# A helical minibinder for an isochorismatase-like protein

The surface covered by this binder consisted mostly of loops, with a cluster of acidic side chains, a stretch of accessible backbone and a tryptophan among its features. It belonged to an isochorismatase-like domain-containing protein from Actinomycetes, and the binder was a three-helix design of 67 residues.

Target sequence: MTDTQTPGTPALLVVDVQRDVIAESIHPEATVETIRGLVERARARSVPVIWVRHHADEELVLGSDGWQIVPELDPGEDPVVEKRYGDSFADTDLQDQLRRVGADGVVLCGAQTDACIRGTFYGALYRGYPVTLVSDAHTTGDLRPWGAPVGPEESIALLNLYAENTSLPGVRGSVVTAAEAFGD

Starting binder: SAAERRLRINEFLLAQALNPYFDERQFNRAYEIFLEKARAAGVTDPKDSAANARLFREAMRQVLREE

The predicted pose of the binder on its target:
Amino acid sequence: MTDTQTPGTPALLVVDVQRDVIAESIHPEATVETIRGLVERARARSVPVIWVRHHADEELVLGSDGWQIVPELDPGEDPVVEKRYGDSFADTDLQDQLRRVGADGVVLCGAQTDACIRGTFYGALYRGYPVTLVSDAHTTGDLRPWGAPVGPEESIALLNLYAENTSLPGVRGSVVTAAEAFGD
Amino acid sequence: SAAERRLRINEFLLAQALNPYFDERQFNRAYEIFLEKARAAGVTDPKDSAANARLFREAMRQVLREE
Repeated sequence: MTDTQTPGTPALLVVDVQRDVIAESIHPEATVETIRGLVERARARSVPVIWVRHHADEELVLGSDGWQIVPELDPGEDPVVEKRYGDSFADTDLQDQLRRVGADGVVLCGAQTDACIRGTFYGALYRGYPVTLVSDAHTTGDLRPWGAPVGPEESIALLNLYAENTSLPGVRGSVVTAAEAFGD
Repeated sequence: SAAERRLRINEFLLAQALNPYFDERQFNRAYEIFLEKARAAGVTDPKDSAANARLFREAMRQVLREE
């Protein structure tokens, strides 16, 4: 079966790479460095970058140190979408931002794999966007103390497996490494 | 305290993992219920992840039943 929706112009979504979110995630330095390189590759190829940032009244409080995007990353003049749900599209202007930059697909990275990355992956697919998950550019924390049956490495690997194999009519997920992303 | 703040952040992230559409009103209510349960059970150490997680998941279920 031939995929009838070919990605034209993707946008890179950098989701919730915030101090307090990353502090609770595994491989924080390596993941942030991978994302930094991914943003630079996107910019070098004129791929729009859109940042997503989570806040609530008492967690990730707007303006707090923990809410800030990690200092290794610089949104510059890129759009920043503020959100309150694990799906980056829910009650936000993200679809408007994607339209403004001419994006008809999403390349996804950030944190946390189990939460906002999973929520946004499916949220984008269900809204008709092809989604490419960057397999080495998302991370999560250890939820086993909280009842999860697997650790964070397994969570990362499972979402990669699902992203590679999920399709809906007219749209699908796919996976690349950061080195493969935005390649010629 | 730093430990209590870390506990609250972890439970917030857990709630987002369990239900990406659990909103902050629901979370705030669940956290209040969690604190009541923890006090009643003598669970006072914010670093006791297993006990806190069990009580928080119970609190989340209670919020969903109230709705």

All structures and binding effects described here were computed, not measured.

In the starting model, binder helix 1 touched target E24, H54, E59 and W146. The following loop lay against target Y85, G86 and D87, helix 2 met target A56 and R84, and helix 3 also reached W146. Each mutant was made from and compared with the template, the best design up to that point, and mutations were carried forward only if the mutant outperformed it.

## The region around target E24 and W146

The mutation N10D was predicted to weaken binding. Binder N10 had hydrogen-bonded to target E24 and rested against both E24 and W146, whereas the mutant could not be placed reliably on the target. Aspartate resembles asparagine in shape, but it lacks the amide hydrogen-bond donor and probably brought a repulsive charge up to the glutamate.

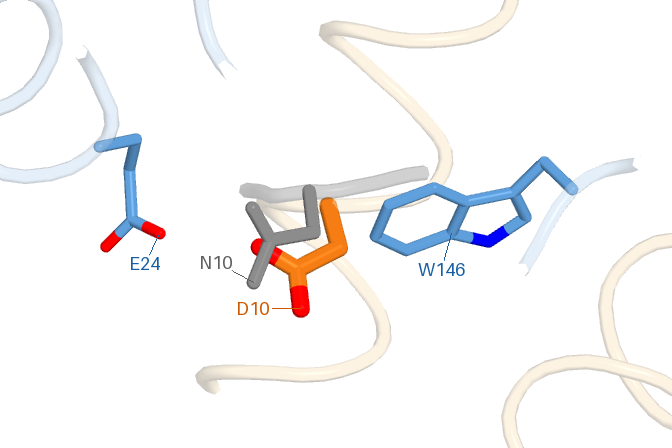
N10D beside target E24 and W146, with the old side chain in gray, the new one in orange and target residues in blue. Each close-up shows one of several predicted models, with close polar atoms joined by dashes; the description keeps to bonds found in a majority of the models.

S49E, in helix 3, was predicted to be harmless but brought no gain. The serine had only grazed target P145 and W146, and the longer glutamate settled against P145. Elsewhere, binder R8 lost its salt bridge to target E58, so the changes may have offset each other.

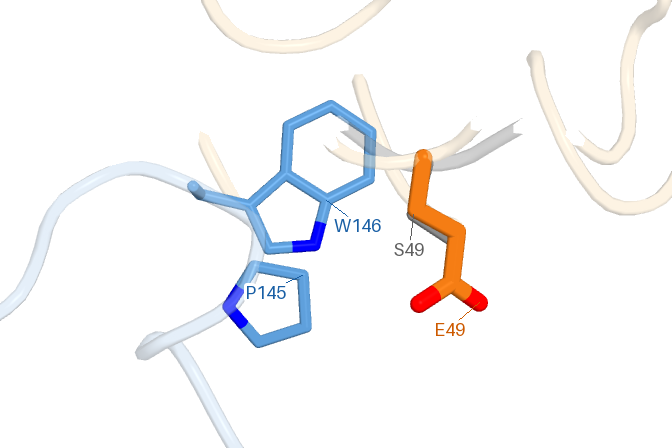
S49E with target P145 and W146.

The double mutant L35D/R57I underperformed in silico, and its binding mode was uncertain. Binder R57 had lain against target W146 and hydrogen-bonded to its backbone, a bond that an isoleucine side chain cannot make. Binder L35 had no consistent target contact, but a charge there could have disturbed the packing of the helices. Either mutation might have been responsible.

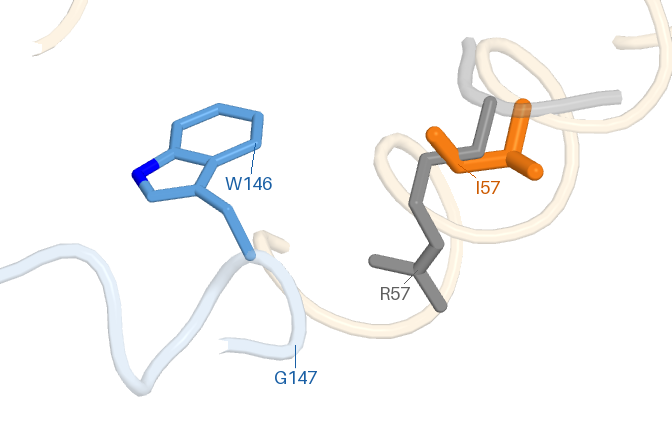
R57I near target W146 and G147, with the mutant superimposed on the template's pose.

## The end of helix 1 and the adjoining loop

For A17L, the predicted effect was negative. Binder A17 had fitted against target D114 and A115 while its backbone hydrogen-bonded to target R118. No convincing complex emerged with leucine, which suggested that so close an approach left little room for a larger side chain.

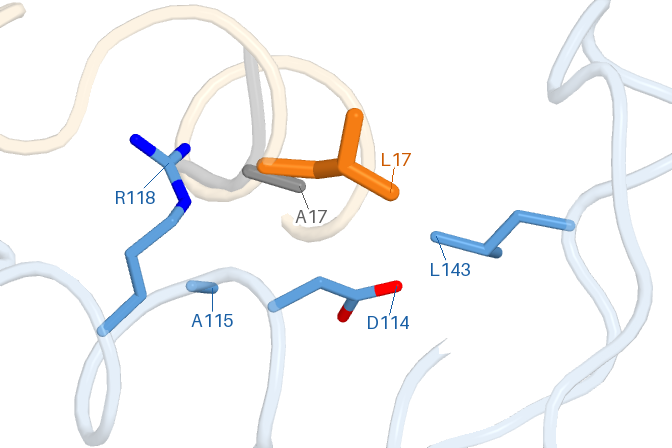
A17L among target D114, A115, R118 and L143.

L13K left predicted binding about the same. Like the leucine, the lysine lay against target E24, and it added a salt bridge to that residue. Binder D23 gained a hydrogen bond to target Y85 and binder S49 a contact with W146, but binder R8 lost its packing against target E58 and E59, as did binder I9 against E59. An extra charge pair thus gave no net advantage.

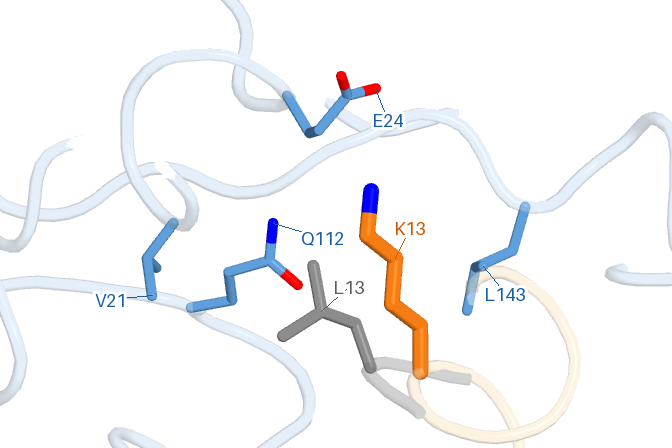
L13K with target V21, E24, Q112 and L143.

The P20K/R57V mutant was expected to be a far weaker binder. Binder P20 had nestled against target G86 and G119, with a main-chain hydrogen bond to G86, and the mutant had no dependable placement. Proline restricts the backbone and may have held the loop in shape for that bond. However, valine also removed the arginine that bonded to target W146, so the loss could not be assigned to one position.

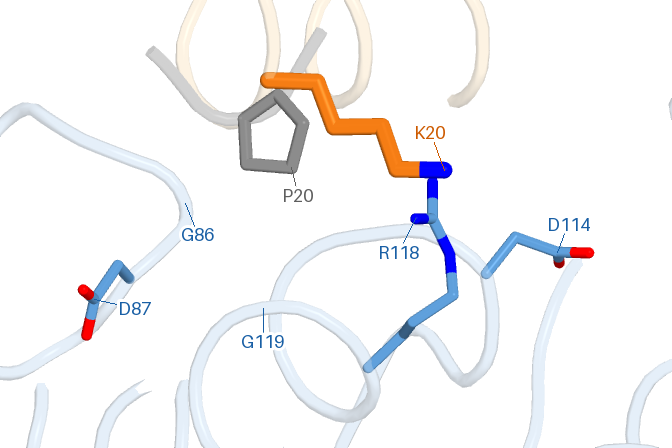
P20K overlaid on the template's pose, near target G86, D87, R118 and G119.

Combining L13S with D23L was predicted to be harmful. Binder L13 had contacted target E24 and binder D23 had contacted target Y85, but the mutant's contacts could not be established. Serine lacks the long aliphatic portion shared by leucine and lysine, and it favors helices less. Leucine at position 23 may also have removed a polar cap from the start of helix 2.

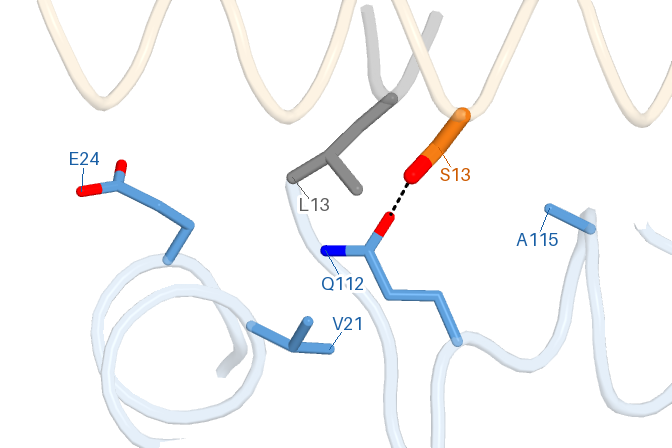
L13S with target V21, E24, Q112 and A115.

Y21V underperformed the template in silico. The binder's tyrosine had hydrogen-bonded to target D87 and covered D87 and A90, while the valine mutant found no well-defined position. A short, branched side chain without a hydroxyl presumably could not fill either role.

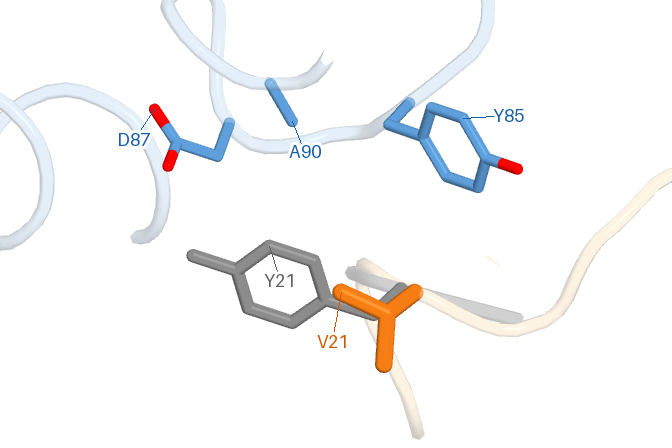
Y21V beside target Y85, D87 and A90.

## The acidic patch and the surface around target G86

I9F was predicted to strengthen binding greatly, and this mutant replaced the starting design as the template. Isoleucine had touched only target E59, whereas phenylalanine spanned target D20, E24, E59 and L60. Even acidic residues offer nonpolar surface through their methylene groups, and the ring probably used these together with the leucine. The gain came although binder Q16 lost its hydrogen bond to target G86, binder N10 its packing against target E24, and binder A17 its contact with target A115.

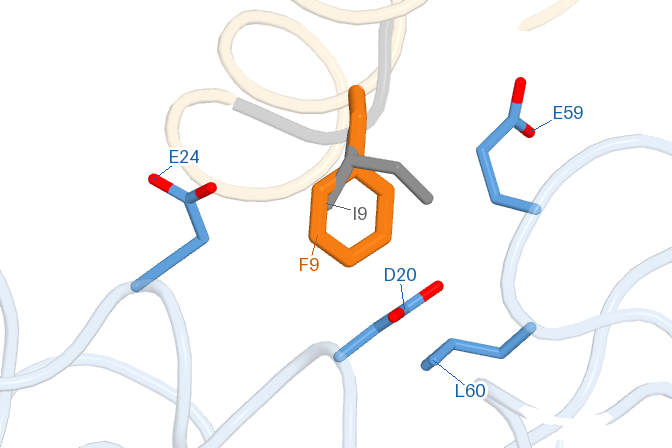
I9F among target D20, E24, E59 and L60.

On this template, Y21A had a large negative predicted effect. Alanine merely brushed target Y85, and the tyrosine's hydrogen bond to target D87 and its packing against D87 and A90 were gone. Together with Y21V, this implied that the position needed the tyrosine's reach, although it did not separate the value of the ring from that of the hydroxyl.

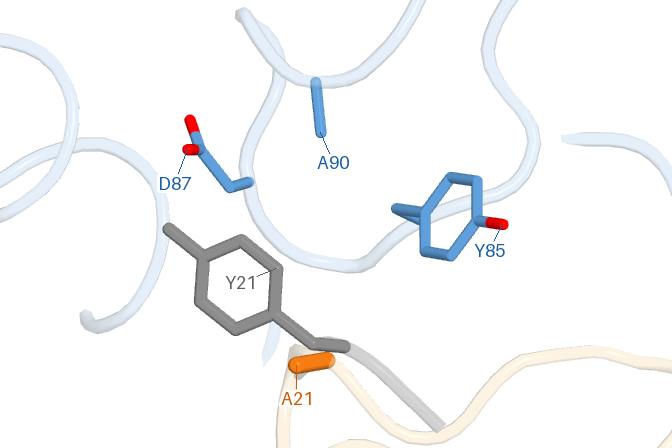
Y21A with target Y85, D87 and A90.

The E11L/D23S mutant outperformed the template in silico, and both mutations were carried forward with I9F. Binder position 11 still lay against target W146 and position 23 against target Y85, while binder Q16 regained its hydrogen bond to the backbone of target G86. Leucine is plausibly a better partner than glutamate for an indole ring, and serine can cap a helix without carrying a charge. Neither mutation was tested alone.

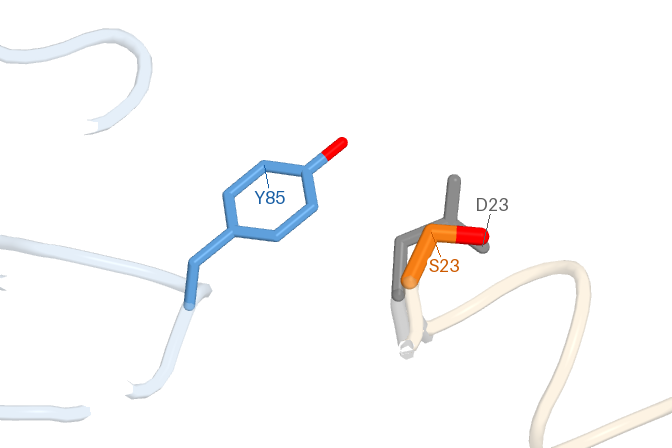
D23S next to target Y85.

P20R with F27N was predicted to weaken binding severely, and no reliable complex was obtained. In the template, binder P20 had bonded to the backbone of target G86 and pressed against G86, R118 and G119, whereas binder F27 had scarcely reached target E59. Both mutants that lacked the proline fared very poorly, consistent with a need for a compact, rigid residue. Each carried a second mutation, however, and F27N could have damaged the binder's own core.

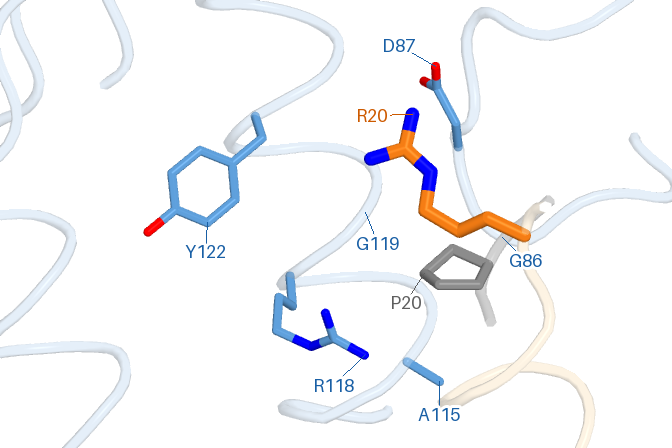
P20R among target G86, D87, A115, R118, G119 and Y122.

## Target H54 to L60 and the flanking contacts

The Q16L/E24D mutant was expected to be a stronger binder and became the template. Binder L16 gave up the glutamine's hydrogen bond to target G86 and leaned on target H54 instead. Binder D24 kept the salt bridge to target R84 and the contact with A56. It lost the glutamate's packing and backbone hydrogen bond with target D57, while remaining near that like charge.

New contacts also joined binder F12 to target L60 and binder L13 to target Q112, and binder N28 hydrogen-bonded to target D57. Better seating of the helices may have outweighed the lost hydrogen bonds, but the share due to each mutation was unknown.

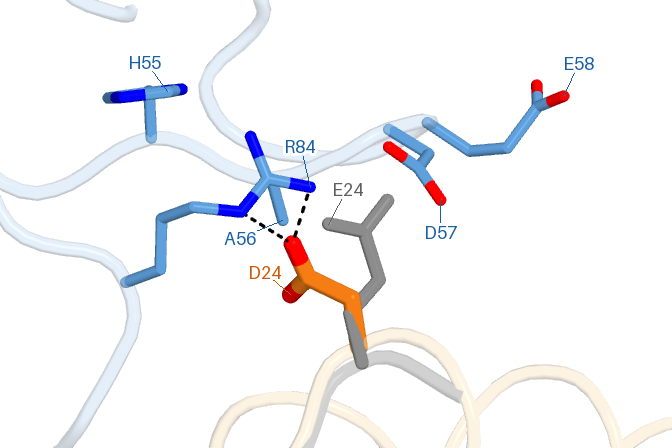
Binder mutation E24D with target H55, A56, D57, E58 and R84.

For F27L with S49R, the predicted effect was neutral, and the template was retained. Binder L27, like the phenylalanine, hardly met target E59, and binder R49 touched target P145 and W146 as the serine by then did. The mutant lost packing between binder R8 and target E59 and between binder F12 and target A56, along with a main-chain bond from binder A50 to target P145. As with S49E, position 49 seemed to accept a long, charged residue without benefit.

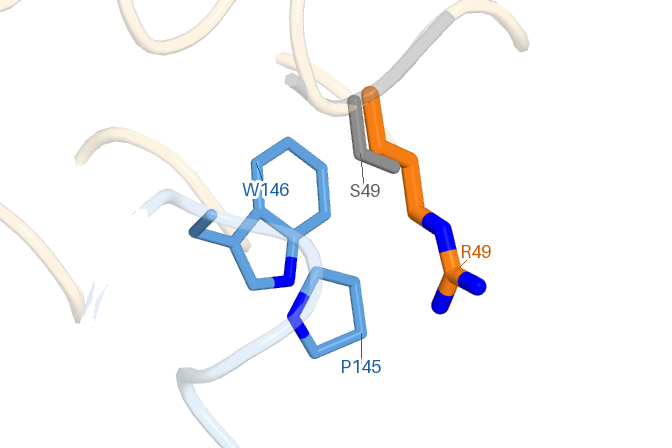
S49R beside target P145 and W146.

R6H performed about as well as the template in silico and was not adopted. The arginine's salt bridge to target E24 gave way to a marginal contact from histidine. That charge pair apparently contributed little, as is common when water competes for both partners.

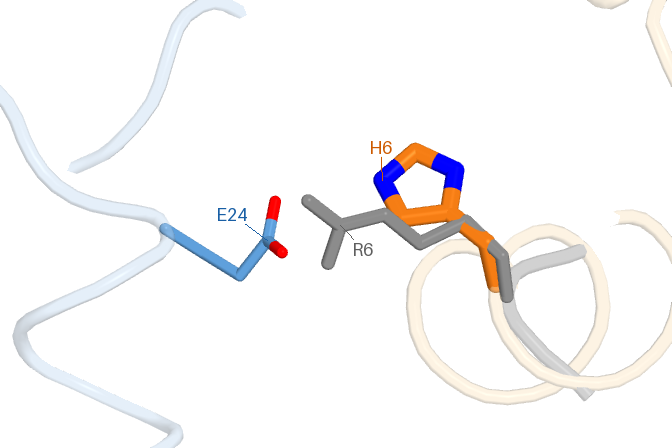
R6H with target E24.

F12Y and N28K together were predicted to be harmless, with no advantage that would change the template. Binder Y12 kept the contacts with target A56 and E59 and exchanged L60 for packing and a hydrogen bond with H54. Binder K28 replaced a hydrogen bond to target D57 with packing and a salt bridge. Binder R8 also gained a salt bridge to target E58, while binder L13 lost contact with target Q112. The new polar interactions may only have repaid the cost of stripping water from those groups.

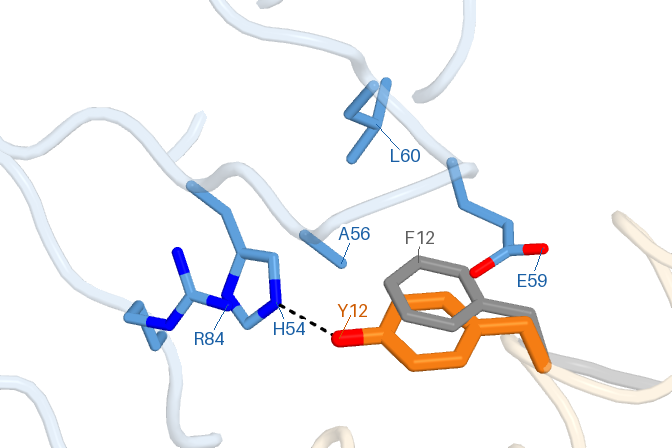
F12Y among target H54, A56, E59, L60 and R84.

## Helix 1 and the loop facing target D87

Binding was predicted to weaken with F9N. The phenylalanine's broad contact with target D20, E24, E59 and L60 shrank to a faint touch on E59. Binder R6 lost its salt bridge to target E24, and binder F12 and L13 lost their contacts with target L60 and Q112, respectively. In agreement with I9F, a large nonpolar ring appeared to suit this acidic patch better than a smaller side chain, even a polar one.

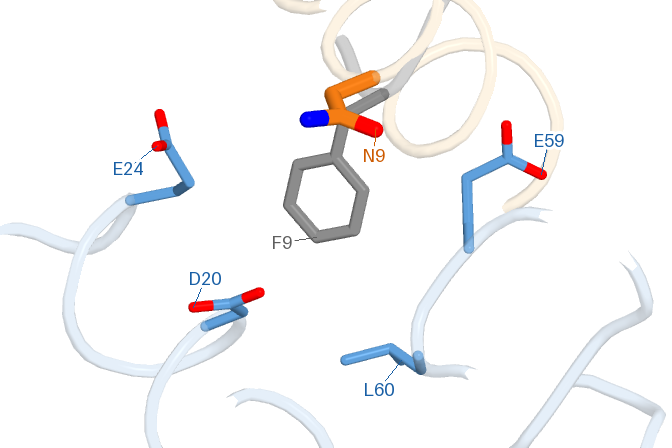
F9N with target D20, E24, E59 and L60.

The N10Y/Y21R mutant underperformed in silico. Binder Y10 kept the contact with target W146 and added packing and a hydrogen bond with target E24. Binder R21 formed a salt bridge to target D87, but lost the tyrosine's packing against D87 and A90 and came close to the positive target R127. Binder P20 gained a main-chain bond to target D87, and binder L13 parted from target Q112. Lost packing at position 21 would fit the valine and alanine results, with repulsion perhaps adding to it, though a cost from N10Y could not be excluded.

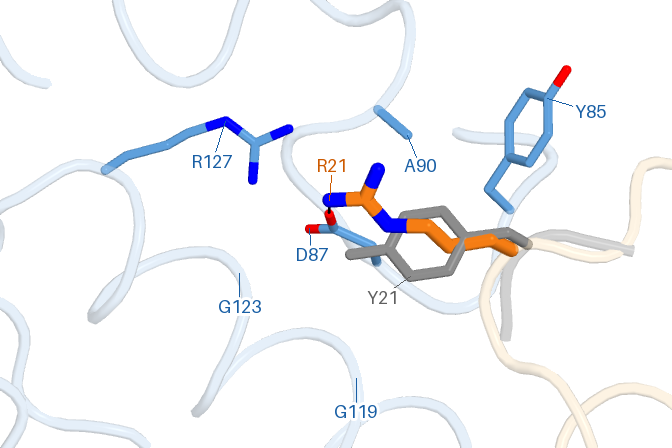
Y21R near target Y85, D87, A90 and R127.

## The interface as a whole

The best design carried I9F, E11L, Q16L, D23S and E24D, and it was predicted to bind far more strongly than the starting design, with a confidently modelled interface.

Final binder: SAAERRLRFNLFLLALALNPYFSDRQFNRAYEIFLEKARAAGVTDPKDSAANARLFREAMRQVLREE

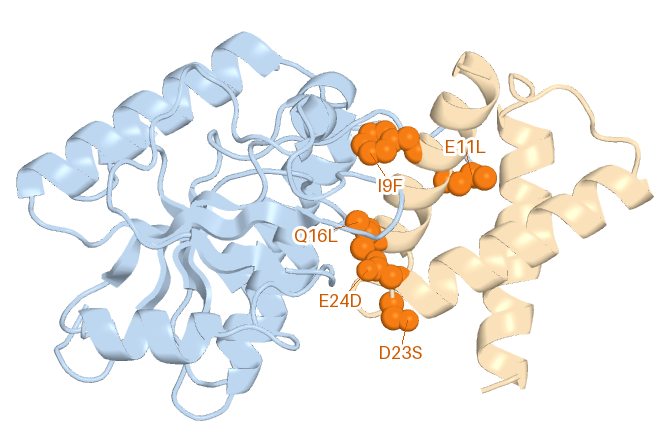
The final complex, with the target in pale blue, the binder in pale orange and the side chains that differ from the start as orange spheres.

The predictions favored a largely nonpolar face on helix 1, despite the target's many charges. The clearest preferences were for phenylalanine at binder position 9, spanning target D20, E24, E59 and L60, and tyrosine at position 21, against target D87 and A90. Single mutations also favored a small alanine over leucine at binder position 17 and a neutral asparagine over aspartate at position 10.

Paired mutations gave less direct support for proline at binder position 20 against target G86, leucines at 11 and 16 against target W146 and H54, serine at 23 beside target Y85, aspartate at 24 opposite target R84, and arginine at 57 reaching the backbone of target W146. Binder positions 6 and 49 tolerated the replacements tried, and extra salt bridges from positions 13 and 28 came with no net predicted gain. The changes to avoid, according to the models, were smaller side chains at 9 or 21, bulk at 17, a negative charge at 10 and, probably, loss of the loop proline.